# An antibody against a Parcubacteria HTH deoR-type domain

Our target is an HTH deoR-type domain-containing protein from the Parcubacteria group: MKANAAKQNRKQKKLEKILGLLNTKGKITNDEVEKLLHVSDATATRYLSALEKEGRIRQVGKTGAGVVYTKV

Our starting antibody Fv, with each chain numbered sequentially, is: VH: QVQLEQSGAEVKKPGSSVKVSCKASGPTLSDLVISWVRQAPGQGLEWMGRIRVEYGIANYAQKFQGRVTFTADKSTATSYMELRSLKSEDTAVYYCARIYIKGLINYLDVWGLGTTVTVSS VL: DIVMTQSPLSLPVIPGEPASISCRSSQSLLSFFGKTYLDWYLQKPGQSPQLLIYLVSKRFSGVPDRFSGSGSGTDFTLTISRVEAEDVGVYYCLQSLNITRFTFGGGTKLEIK

Every structure and outcome here is computed, with effects judged by comparing predicted interfaces rather than by measurement.

## The light chain around target Q12 and E54

We begin with light K35Y and light I99R together. K35 rests against target Q12, while I99 lies over target G55 and R56 and makes a backbone-to-backbone hydrogen bond with E54. The pair is predicted to improve binding and becomes the incumbent, our best design so far.

Y35 still meets Q12. R99 keeps the backbone bond and lies against R56 despite their like charges. Heavy L104 gains target E16 and light T100 gains G55, though heavy R52 and G103 lose hydrogen bonds. The benefit may come from this resettling, and we cannot credit either replacement alone.

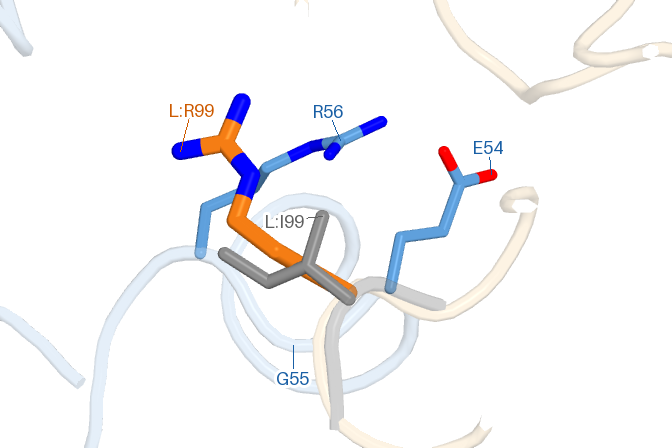
Light I99R beside target E54, G55 and R56, with the old side chain gray, the new one orange and target residues blue. Only one of the repeated predictions is pictured each time, with dashes for its possible hydrogen bonds; some don't hold up in repeat predictions, and the text doesn't count them.

Next is light F32R. The phenylalanine nestles among target K11, L15, R46, Y47 and A50, its backbone bonded to K11 and E54. The change is predicted to be neutral for binding, so the incumbent stays. Arginine keeps the backbone bonds and swings toward target K53 and E54, where a new salt bridge to E54 plausibly offsets the lost aromatic packing.

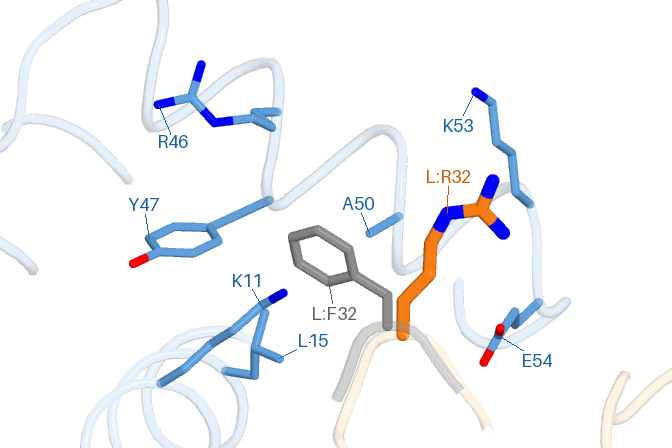
Light F32R with target K11, L15, R46, Y47, A50, K53 and E54.

Light L97 only grazes target E54 and R56, and we try L97V. This variant is thought to leave the antibody just as able to bind, and is set aside. V97 bonds to R56 through its backbone, which suggests the side chain matters little.

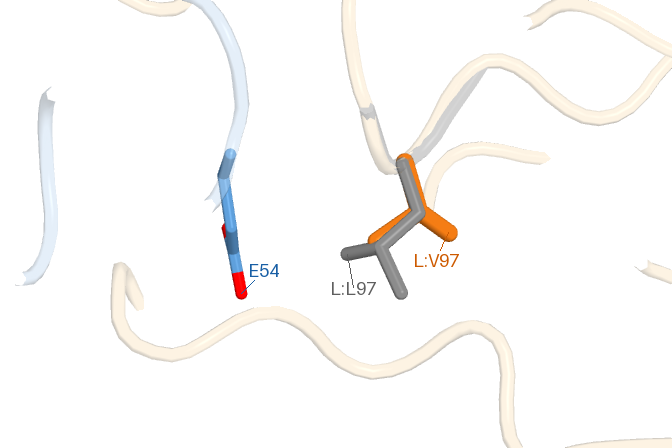
Light L97V near target E54.

## Heavy N106 and the neighbouring light loops

Now we combine heavy I57V and heavy N106L. I57 brushes target R58 and K71, and N106 hydrogen-bonds to target R56. With these replacements, the modelled association seems to deteriorate, and we keep the incumbent. V57 leans on R58, but L106 finds no lasting contact. Leucine's side chain cannot hydrogen-bond, making it the likelier culprit, though the pair leaves that unproven.

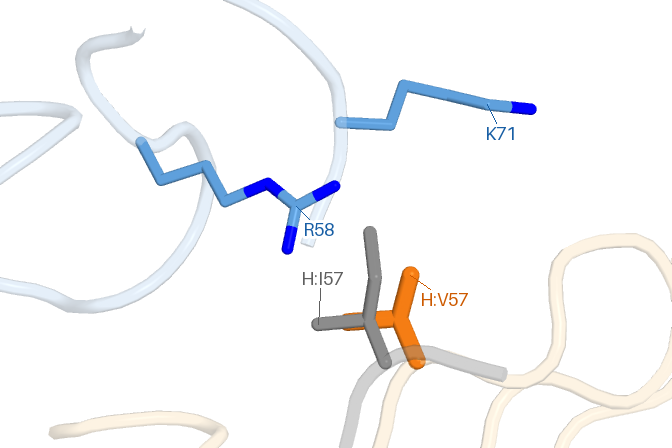
Heavy I57V beside target R58 and K71.

The next round pairs light F33R with light G34N. F33 sits against target L15, A50, L51 and E54, with backbone bonds to Q8 and Q12; G34 skims those same glutamines. The prediction classes this mutant as strongly affinity-reducing, and it is dropped. N34 bonds to Q12, but R33 leaves the largely nonpolar patch and ends up beside the positive target K11. Lost packing and repulsion could explain it, as could losing the glycine's flexibility.

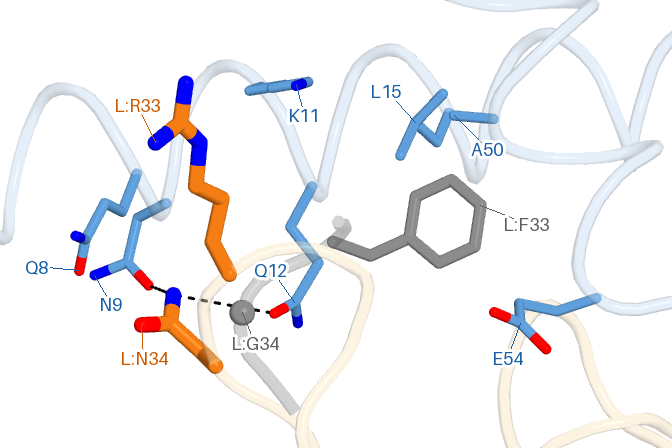
Light F33R and G34N with target Q8, K11, Q12, L15, A50 and E54.

Light S31 has only a glancing contact with target E54. Replacing it, S31R, is predicted to weaken binding sharply, so the incumbent stands. Yet R31 gains a salt bridge and a hydrogen bond with E54. It also approaches the positive target R56, while heavy R50 and R52 lose their packing against target V72. I infer that its bulk and charge disturb more than the bridge repays.

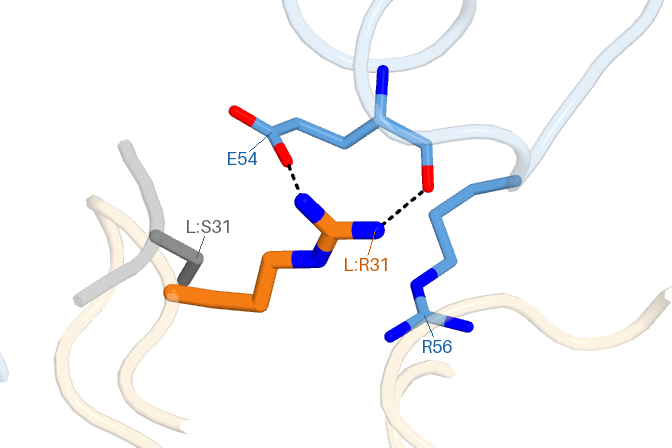
Light S31R beside target E54 and R56.

Then come heavy N106F and light L97K, replacing the asparagine bonded to target R56 and the leucine at the fringe of E54 and R56. The change badly hurts predicted binding and is discarded. F106 lies against R56 without the hydrogen bond, K97 touches E54, and light F33 loses target A50. Both designs lacking N106 have suffered, which points to that bond, although each carries a second replacement.

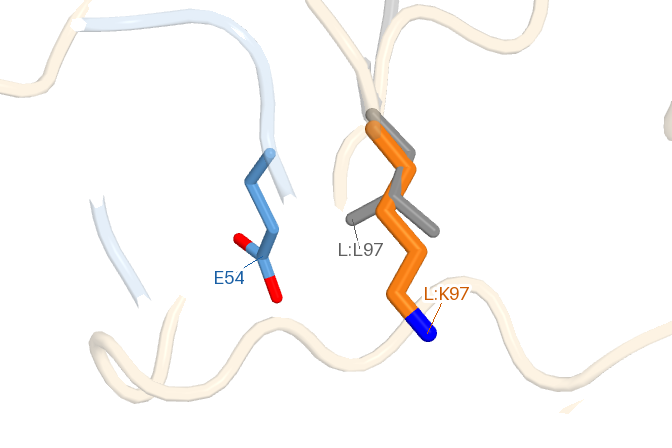
Light L97K near target E54.

We move to light Y35Q with light L97W. Y35 leans on target Q12, and L97 is still peripheral to E54 and R56. The variant is expected to bind about as well, leaving the incumbent in place. Q35 hardly reaches Q12, whereas W97 spreads over target K53 and E54. Heavy L104 loses target E16 and L19 as light S31 gains a bond to E54, so gains and losses may cancel.

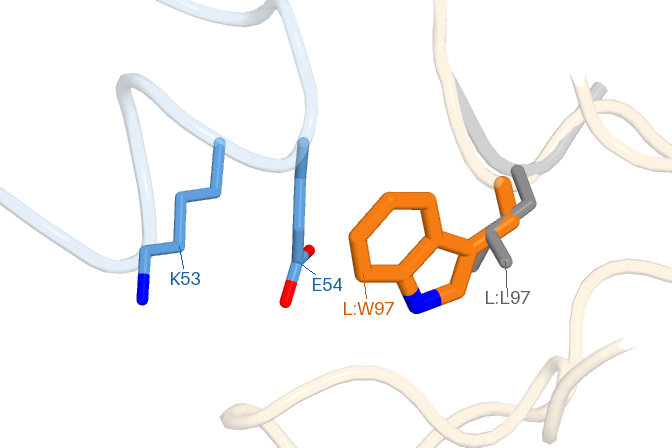
Light L97W beside target K53 and E54.

## Target K71, V72 and R56

At the target's C-terminal end, we try heavy D31I and heavy R52M. D31 forms a salt bridge with target K71; R52 lies along K71 and V72 and bonds to the V72 backbone. With this pair, the predicted association seems to weaken, and we do not keep it. I31 scarcely meets K71, and M52 retains only packing against V72. Nonpolar side chains can supply neither the bridge nor the hydrogen bond, a likely source of the loss.

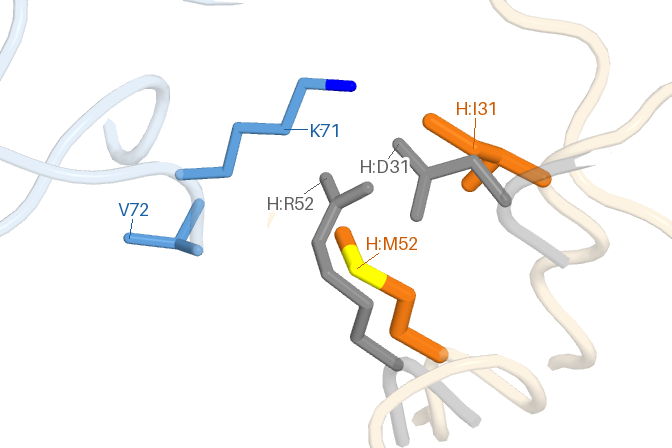
Heavy R52M and D31I with target K71 and V72.

Light Y37 both rests against target R56 and hydrogen-bonds to it. Its replacement, Y37R, is classed as affinity-reducing in the prediction, so the incumbent remains. R37 gives up both interactions and simply puts a positive charge near R56, which probably prefers the neutral, bond-forming ring.

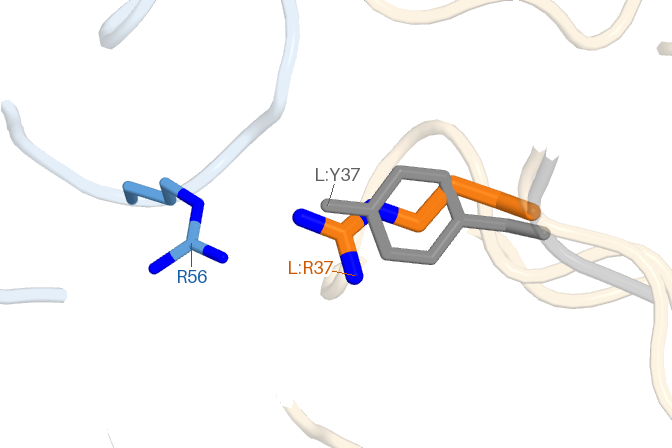
Light Y37R beside target R56.

Now light R99F replaces the arginine that lies against target R56 and bonds backbone-to-backbone with E54. It has no real effect on predicted binding and is not adopted. F99 keeps that bond and covers target G55 and R56. Isoleucine, arginine and phenylalanine all make the same bond, so the backbone seems to be the constant here, and positive charge dispensable.

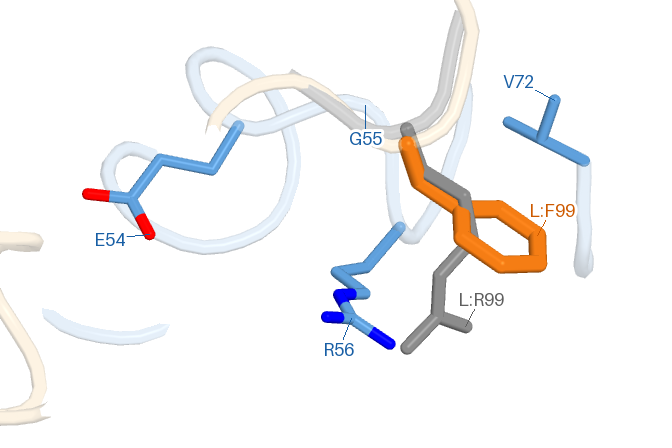
Light R99F with target E54, G55, R56 and V72.

## The target's first helix and heavy CDR-H2

We return to light F33, whose ring contacts target L15, A50, L51 and E54, and try F33V. The change is predicted to help binding, and it becomes the incumbent. V33 touches less, keeping L15 and the backbone bond to target Q12. However, light S31 now bonds to E54, and the light L97 backbone to R56. Perhaps a smaller nonpolar residue lets the loops settle while holding L15, which arginine abandoned. Those new bonds also appear in unimproved variants, so they are no full explanation.

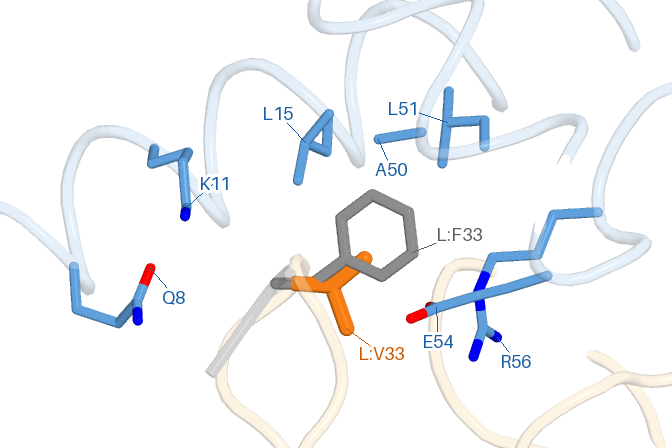
Light F33V with target Q8, K11, L15, A50, L51, E54 and R56.

Next are heavy R52Q and heavy I57T. R52 contacts target K71 and V72, bonding to the latter's backbone, while I57 skims R58 and K71. The variant is thought to be just as able to bind, so nothing is carried forward. Q52 still meets V72, and T57 stays marginal to R58. Losing the R52 bond is tolerable here, which shifts suspicion for the earlier D31I and R52M loss toward the D31 salt bridge.

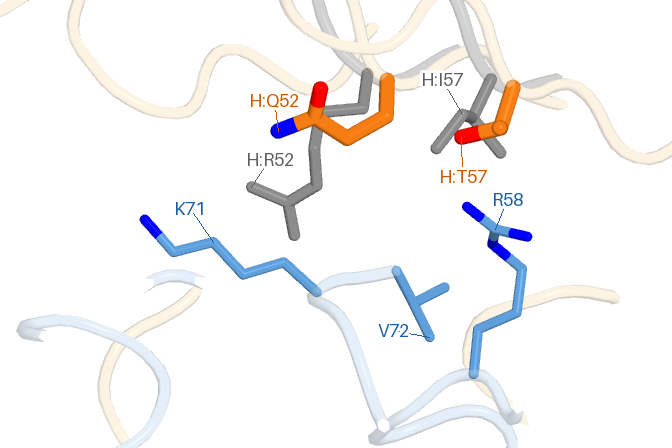
Heavy R52Q and I57T with target R58, K71 and V72.

Light Y35 still rests on target Q12, and we try Y35H. The modelled association seems to hold, and the tyrosine stays. H35 makes only faint contact with Q12, as glutamine did, suggesting that close packing there contributes little.

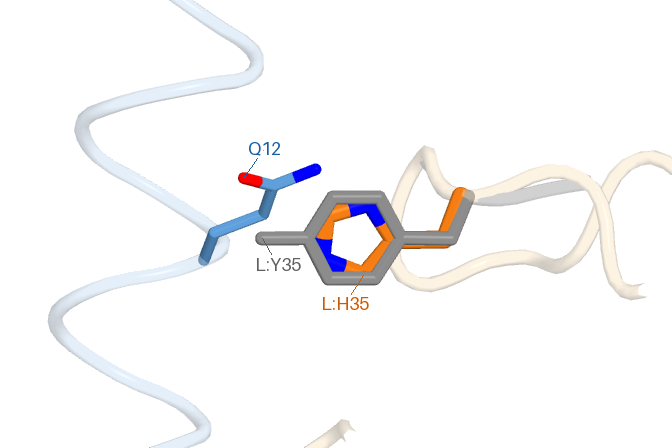
Light Y35H beside target Q12.

Now take heavy Y55D with heavy G103I. Y55 lies against target K71, and G103 just skirts target E16 and L19. The prediction classes this mutant as affinity-enhancing, and it takes over as incumbent.

I103 presses against E16 and L19, covering helix surface that glycine has no side chain to reach. D55 leaves K71 and lightly touches target R58, while heavy R50, R52 and L104 lose hydrogen bonds. The added packing is an appealing explanation, but aspartate's charge may also suit this basic region, and we cannot separate them.

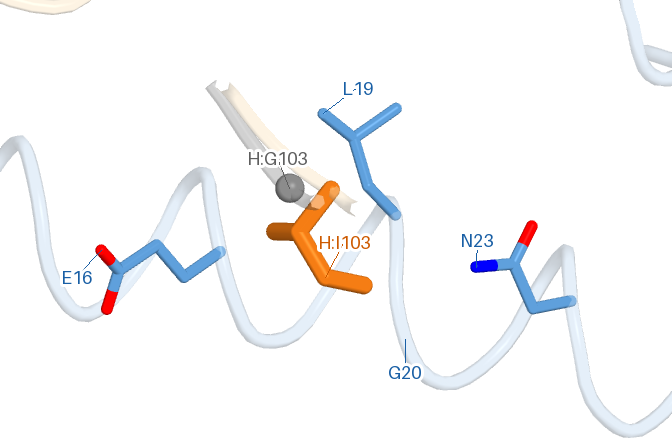
Heavy G103I with target E16, L19, G20 and N23.

## Light L97 and S31

We revisit light L97K, this time alone, with L97 bonded through its backbone to target R56. It is predicted to have no effect on binding, and leucine stays. K97 makes the same bond. That points toward heavy N106F as the cause of the earlier paired loss, although the surrounding design has since changed.

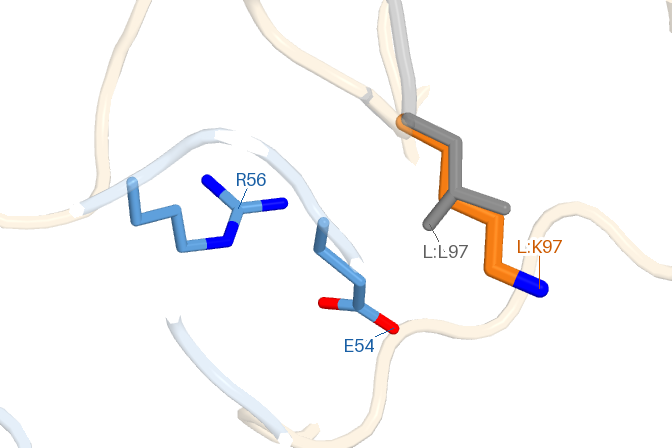
Light L97K near target E54 and R56.

This round joins light S31R to light G34S. S31 now hydrogen-bonds to target E54, and G34 grazes target Q12. The change severely hurts predicted binding and is rejected. The variant cannot be placed reliably on the target, so we have no new contacts to interpret. S31R was costly alone and is the natural suspect, though G34S may contribute.

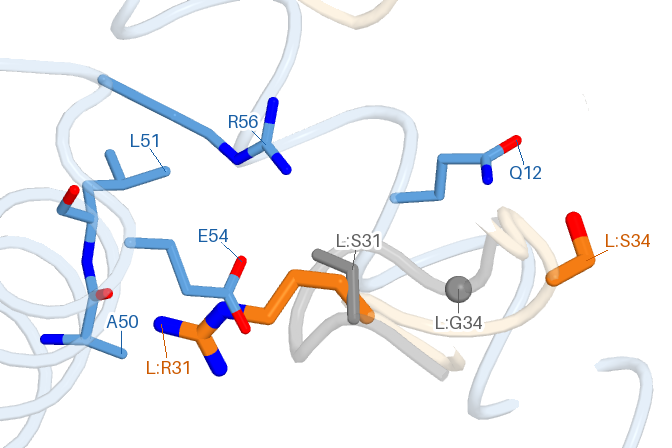
Light S31R and G34S laid onto the earlier design's pose, with target Q12, A50, L51, E54 and R56.

## The whole interface

The best design carries light K35Y, I99R and F33V, plus heavy Y55D and G103I. It is predicted to bind far better than the start, with a confidently modelled interface.

Its sequence is: VH: QVQLEQSGAEVKKPGSSVKVSCKASGPTLSDLVISWVRQAPGQGLEWMGRIRVEDGIANYAQKFQGRVTFTADKSTATSYMELRSLKSEDTAVYYCARIYIKILINYLDVWGLGTTVTVSS VL: DIVMTQSPLSLPVIPGEPASISCRSSQSLLSFVGYTYLDWYLQKPGQSPQLLIYLVSKRFSGVPDRFSGSGSGTDFTLTISRVEAEDVGVYYCLQSLNRTRFTFGGGTKLEIK

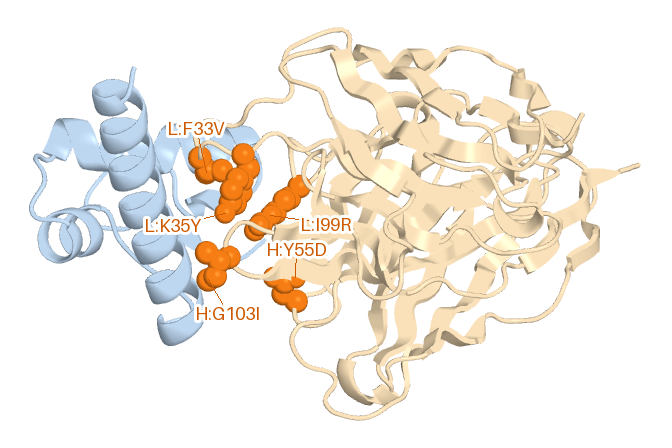
The final complex, with the target pale blue, the antibody pale orange and side chains that differ from the start as orange spheres.

So what does this target want? Around target E54 and R56, the predictions favor neutral hydrogen-bonding side chains: a small serine at light 31, tyrosine at light 37 and, less certainly, asparagine at heavy 106, whose bond is not evident in the final model. Light 97 and 99 bond through their backbones and accept varied side chains.

Along the target's first helix, they favor nonpolar contact: a compact valine at light 33 against L15, and probably isoleucine at heavy 103 against E16 and L19, beside heavy L104. Light F32 packs broadly, though arginine can substitute, and light 35 is permissive. At target K71, the acidic heavy D31 appears worth keeping.

They disfavor arginine at light 31 and 37 and, on paired evidence only, arginine at light 33, replacing light G34, and nonpolar residues at heavy 31 or 106. On this basic target, even a new salt bridge may not repay a bulky positive side chain in the wrong place.